A minibinder against a transcobalamin-like domain

The binder covered a surface of the transcobalamin-like C-terminal domain-containing protein from Myida that comprised an exposed strand edge, a neighbouring helix and the loops around them. The strand offered backbone hydrogen bonds, while the helix presented both polar and hydrophobic side chains. The structures and outcomes described here were computed predictions, untested by experiment.

Target sequence: MRIYLVLSLAVIGRVAYANGDDKCGSDLLCRSSFTYSVLNHLFPPYFMKSTPMKLQGKRPFLYYMQQAVEKYNTEFKNFTATYYPTYGYFIEGINGLMGNFKDNRTYWEFSNATFGPLDKGVSSYIPSSGDKVLFNFTIDSRPRTVQRTFNGLDPKKFKP

Starting binder, 94 residues: MEEEDKKFRLKIIVEKNKDGKRILIFLSVVGENPEELLKNLKKAIDFLKESGEESSKIERITVIVTSSDGKTPPDELNGNSPFNRELLKILKEL

In silico complex, binder last:
């Protein structure tokens, strides 16, 4: 049974980081961007959501996931993630669609459209200009003895 | 069985308000014991905030105490335990 704690935390008076997010110097890469997509072609309801994202220095991908839910909430409604101290955040769900690796080997695969599955998770992957980064709802058909990282995490250490 | 890893889990709902819309981010942390669980909670929230836009303020944090398998939480985490007092202290400091 859930034990419910309702705690409110209002952060007031903190200096807002208002206008430095989109600094673009005299570099040729001014207006550098990448594409963030989430797609489910596996089971209904099918969806594909995509948005360009402006690069913000060397921010981890988690920064852009938060930006997406804040700025494009109609298409990027929410995400669900579990924090692991060594590896950072593992993405469990996007837009209410949850992976269940234990029961049916489903998960949100974190990948680059050009290079395939990423070996870093959202807490450490820093996108580059022109990247097409996506979460693809996927079934893992590989044997459990494969020693690949799973969205930047060792699959043997994490269960959905 | 692989390392089931952790006996304890907190589920966290981070609520923000943006342009009149309620923005929800759902997190969880796991731990071998209550002290580790609270340490991981602080790290999880700190990292989320560091990886976010500073102008984006958290309006509410809701913490749901549960076991790692989503069932009834152990008595060590109930509302009358020292755990609950430490949890509230940490959340007030965030």
């Amino acid at each position: 049974m859930r034990i419910y704690l309702v705690l409110s935390l209002a952060v007031i008076g903190r200096v807002a980081y208002a206008n430095g997010d989109d600094k673009c110097g005299s570099d040729l890469l001014c207006r550098s961007s990448f594409t963030y997509s989430v797609l489910n072609h596996l089971f209904p309801p099918y969806f594909m959501k995509s948005t360009p994202m402006k690069l913000q220095g060397k921010r981890p991908f988690l920064y852009y996931m938060q930006q997406a839910v804040e700025k494009y909430n109609t298409e990027f409604k929410n995400f669900t993630a579990t924090y692991y101290p060594t590896y950072g955040y593992f993405i469990e769900g996007i837009n209410g669609l949850m992976g269940n690796f234990k029961d049916n080997r489903t998960y949100w695969e974190f990948s680059n459209a050009t290079f395939g599955p990423l070996d870093k998770g959202v807490s450490s992957y820093i996108p580059s200009s022109g990247d097409k980064v996506l979460f693809n709802f996927t079934i893992d058909s590989r044997p459990r003895t494969v020693q690949r990282t799973f969205n930047g995490l060792d699959p043997k250490k994490f269960k959905p | 069985m692989e390392e089931e890893d952790k006996k304890f889990r907190l589920k966290i709902i981070v609520e923000k308000n943006k342009d009149g819309k309620r923005i929800l981010i759902f997190l969880s942390v796991v731990g071998e014991n209550p002290e580790e669980l609270l340490k991981n909670l602080k790290k999880a929230i700190d990292f989320l905030k560091e990886s976010g836009e500073e102008s984006s303020k958290i309006e509410r944090i809701t913490v749901i105490v549960t076991s790692s398998d989503g069932k009834t939480p152990p008595d060590e985490l109930n509302g009358n335990s020292p755990f609950n007092r430490e949890l509230l202290k940490i959340l007030k400091e965030l």

The binder's second strand paired with the target's backbone at Phe79, Ala81 and Tyr83, and its second helix lay across the target's Tyr83, Tyr89, Leu62 and Gln66. Each variant carried mutations in the binder and was compared with its parent, the best design up to that point.

The first variant was S28I/S51Y/E59W. Ser28 had paired with the target's Ala81 and Tyr83 and hydrogen-bonded to Thr82, Ser51 had met target Leu62 and Gln66, and Glu59 had no lasting partner. The variant was expected to reduce affinity greatly. The binder moved, placing Ile28 against target Val69 and Glu70, Tyr51 against Thr80 and Met98, and the Trp59 backbone against Arg2. Replacing small polar residues with bulky ones may have upset the strand pairing, though no single mutation could be blamed.

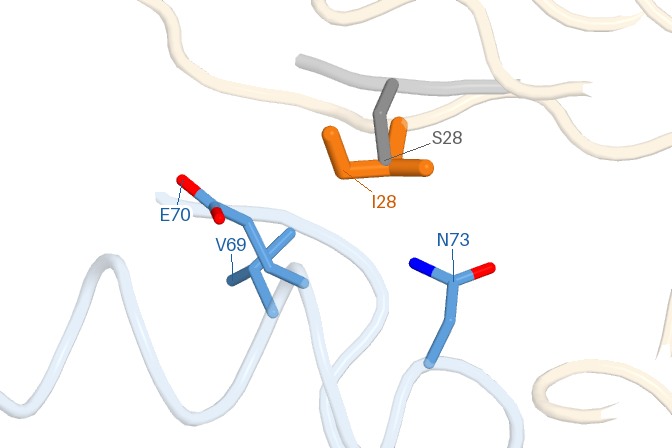
S28I near target Val69, Glu70 and Asn73, with the old side chain gray, the new one orange and target residues blue. Here and below, any dashes link polar atoms that lie close in one sampled model; the discussion ignores those that don't recur across predictions.

E50L replaced a residue of the second helix that had grazed the target's Arg59. The variant was level with the parent by the score. Leu50 found no partner, suggesting that this position contributed little. In a shifted arrangement, binder Arg9 reached target Thr82 and Glu92, without evident benefit.

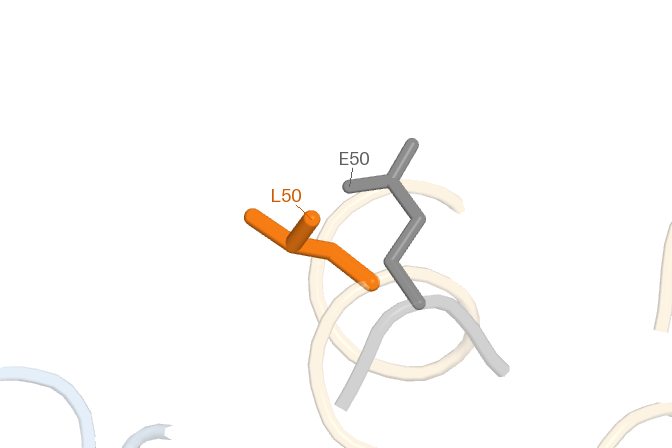
E50L, with no target residue near enough to draw.

E54R/R60Y/L94W altered two loop positions and one in the third strand, none in regular contact with the target. Predicted affinity was essentially unchanged. The new side chains also stayed clear of the target, which probably explained their tolerance.

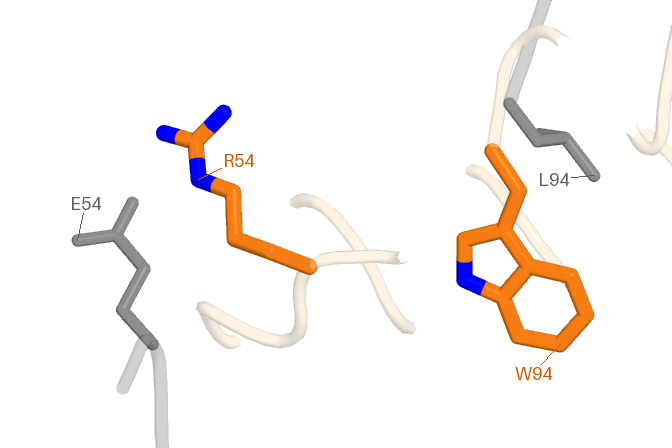
E54R and L94W, with no target residue in range.

F26Y added a hydroxyl to a ring in the second strand. Phe26 had rested against the target's Asn78 and Thr80 while its backbone paired with Phe79 and Ala81. The mutation was expected to enhance affinity, and this variant became the parent. Tyr26 kept all those contacts, and binder Glu4 gained one with target Phe158 as the binder moved. A hydroxyl might suit such polar surroundings, but no new hydrogen bond accounted for the gain.

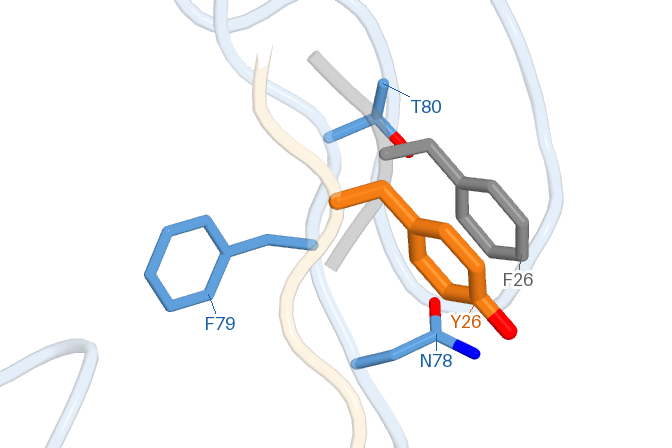
F26Y beside target Asn78, Phe79 and Thr80.

In E4G/E53Q/T62Q, Glu4 had lain along the target's Lys157, Phe158 and Lys159, Glu53 had hydrogen-bonded to target Tyr63 and Gln67, and Thr62 had been free of the target. The score did not separate variant from parent. Gly4 only brushed target Asn151, Gln53 only brushed Gln66, and Gln62 remained free. Either the lost contacts mattered little, or gains such as the Arg9 interactions seen earlier offset them.

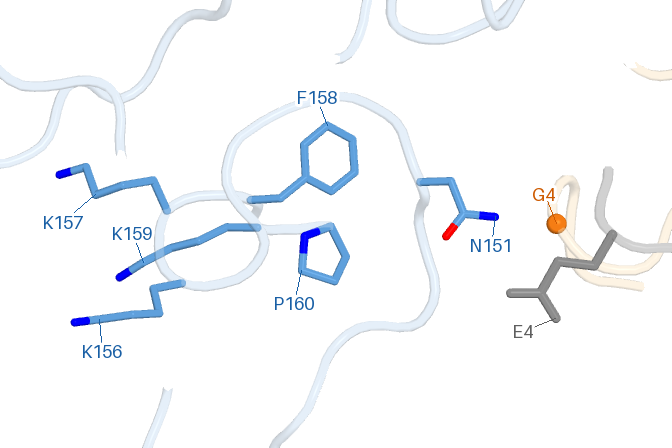
E4G with target Asn151 and the stretch from Lys156 to Pro160.

E54P put proline at a loop position that had no target partner. No appreciable change in affinity was expected. Pro54 also made no contact, and the loop apparently accepted its restricted backbone. Binder Arg9 again reached target Thr82 and Glu92, while Ile25 lost target Val69.

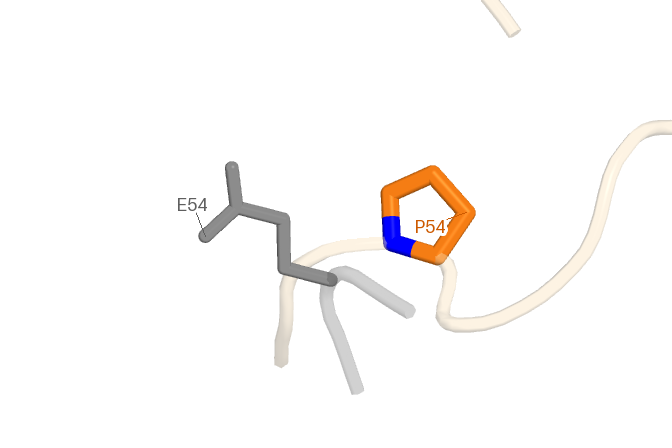
E54P, with no target residue close by.

P73G removed a proline from another loop that lay off the interface. The variant was comparable to the parent by the score. Gly73 stayed away from the target, and the contact between binder Glu4 and target Phe158 disappeared, hinting that it was dispensable.

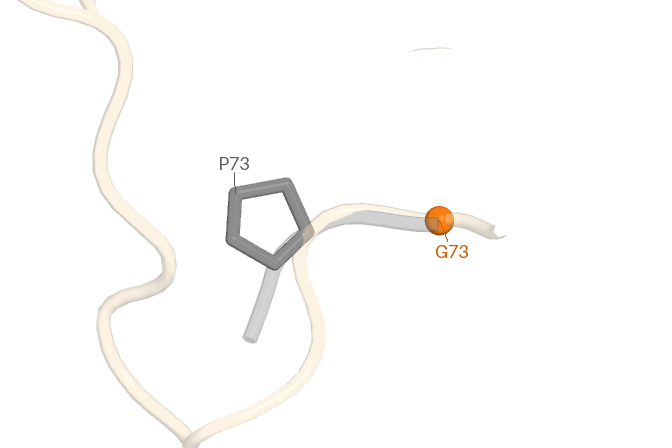
P73G, with no target residue near enough to show.

G52E introduced a side chain just after the second helix, where glycine had skimmed the target's Tyr63 and Gln66. This variant was far inferior by the score. Glu52 sat close to target Glu70, and binder Ser51 and Ile23 lost target Leu62 and Asn73, respectively. Repulsion between the carboxylates was a likely cause, perhaps compounded by the longer side chain.

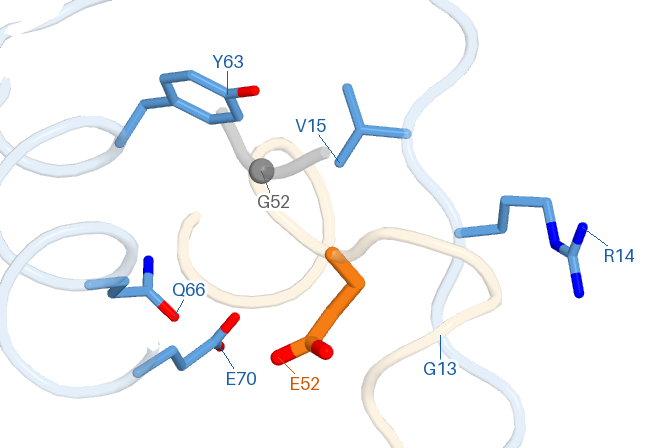
G52E with target Tyr63, Gln66 and Glu70 among the residues drawn.

E54A/E59D/I64F changed one loop residue and two in the third strand, all without persistent target contacts. Together they were expected to reduce affinity. Ala54 remained free, but the Asp59 backbone paired with target Arg2 and Phe64 met Val6, while binder Lys16 lost its hydrogen bond to target Gln66. The new contacts near the target's N-terminus apparently did not compensate, and individual effects were unresolved.

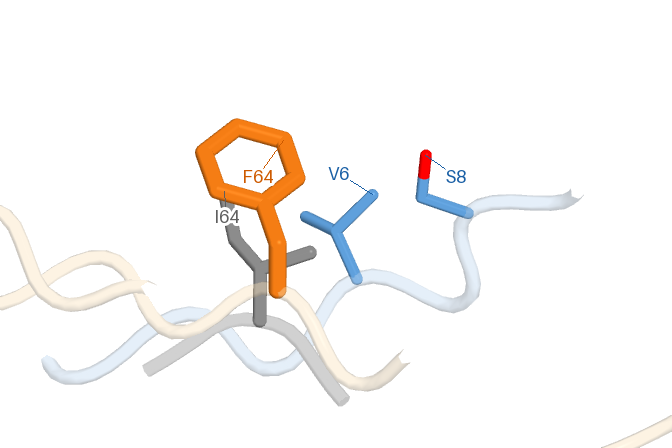
I64F near target Val6 and Ser8.

K11N shortened and neutralized a residue in the first strand that had not engaged the target. The result was inferior by the score. Asn11 did not engage it either, although binder Thr72 and Pro73 now touched target Ile3. The contacts offered no clear explanation, but asparagine's low strand propensity may have contributed.

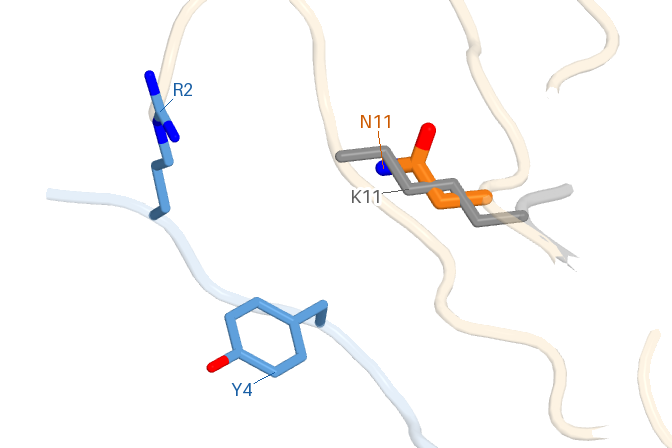
K11N near target Arg2 and Tyr4.

E4H/L48F/G52S combined mutations at Glu4, beside the target's Lys157 to Lys159, at Leu48, which had touched target Gln66 and hydrogen-bonded to it through the backbone, and at Gly52, at the margin of target Tyr63 and Gln66. The variant was superior by the score and became the parent. His4 left the target, Phe48 contacted both Gln66 and Tyr89, and Ser52 hydrogen-bonded to Gln66. Binder Arg9 engaged target Thr82 and Glu92, and Phe47 reached Pro60. The ring plausibly filled more space, while serine offered a hydrogen bond without glutamate's charge or length. None of these mutations was tested alone.

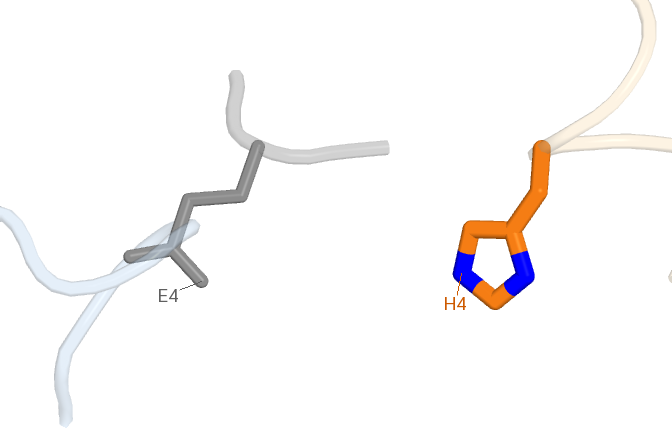
E4H, with no target residue within reach.

F48Y added a hydroxyl to the ring lying against the target's Gln66 and Tyr89. Affinity was expected to stay about the same, and Phe48 was retained. Tyr48 touched and hydrogen-bonded to Gln66 but no longer met Tyr89, seemingly an even exchange of polar for aromatic contact.

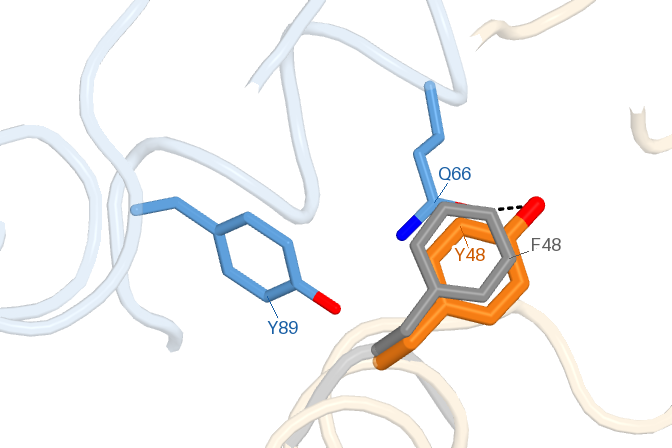
F48Y with target Gln66 and Tyr89.

A44E replaced a small residue of the second helix that had nestled against the target's Tyr83, with a backbone hydrogen bond to Tyr89. A large reduction in affinity was expected. The binder adopted a different orientation, in which Glu44 formed a salt bridge with target Lys77. The original aromatic site probably had no room for a larger side chain, especially a charged one.

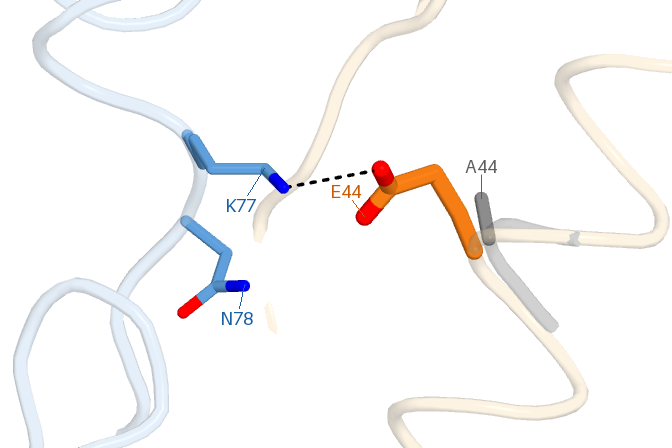
A44E near target Lys77 and Asn78.

I25E substituted a residue of the second strand that had lain against the target's Val69 and Phe79. By the score, the variant was markedly inferior. The binder docked differently, with Glu25 beside target Thr80. The cost of burying a carboxylate on a hydrophobic patch was the likely reason.

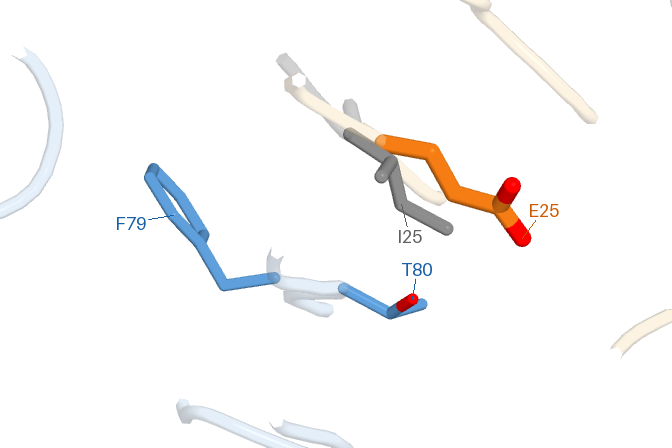
I25E near target Phe79 and Thr80.

In N40I/A44L/E53Y, Asn40 had touched the target's Pro85, Ala44 had met target Tyr83 and Tyr89, and Glu53 had hydrogen-bonded to target Tyr63. The combination was expected to reduce affinity sharply. Ile40 moved onto target Tyr83, Leu44 made no lasting contact, Tyr53 lay against Glu70, and binder Arg9 lost its partners. As with A44E, crowding at position 44 was plausible, although the other mutations could have contributed.

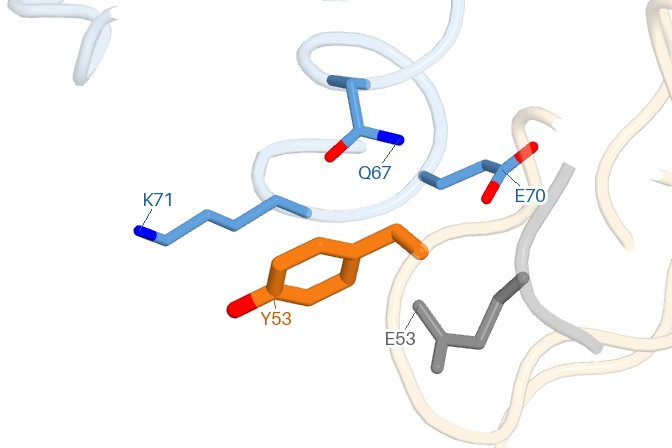
E53Y near target Gln67, Glu70 and Lys71.

The best design overall was E4H/F26Y/L48F/G52S. It was superior to the starting binder by the score, and its interface was predicted with confidence.

Final binder: MEEHDKKFRLKIIVEKNKDGKRILIYLSVVGENPEELLKNLKKAIDFFKESSEESSKIERITVIVTSSDGKTPPDELNGNSPFNRELLKILKEL

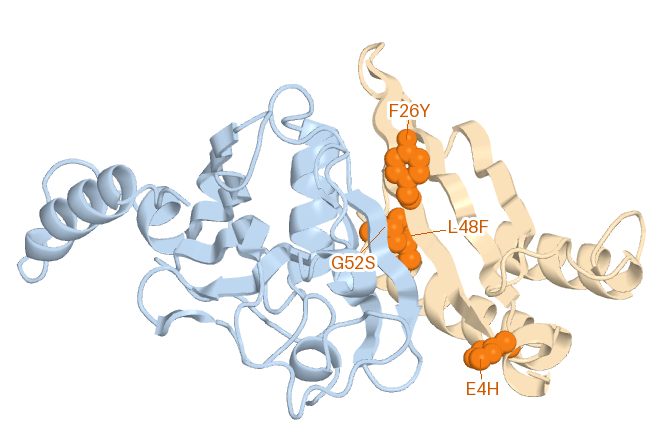
The final complex, with the target pale blue, the binder pale orange and the mutated side chains as orange spheres.

The predictions favored a binder that preserved backbone pairing with the target's Phe79, Ala81 and Tyr83 through positions 26 and 28, with tyrosine at 26 and serine at 28 bonding to target Thr82. They favored hydrophobic Ile25 over target Val69 and Phe79, a small Ala44 against Tyr83, and aromatic rings at 47 and 48 near Leu62, Gln66 and Tyr89. Small neutral residues at 51 and 52 suited the target's Gln66, while binder Lys16 and Arg9 complemented target Glu70 and Glu92, although the Arg9 contacts also appeared without any gain. The changes to avoid were acidic side chains at 25, 44 or 52, asparagine at 11 and, less certainly, added bulk at 28, 44 or 51.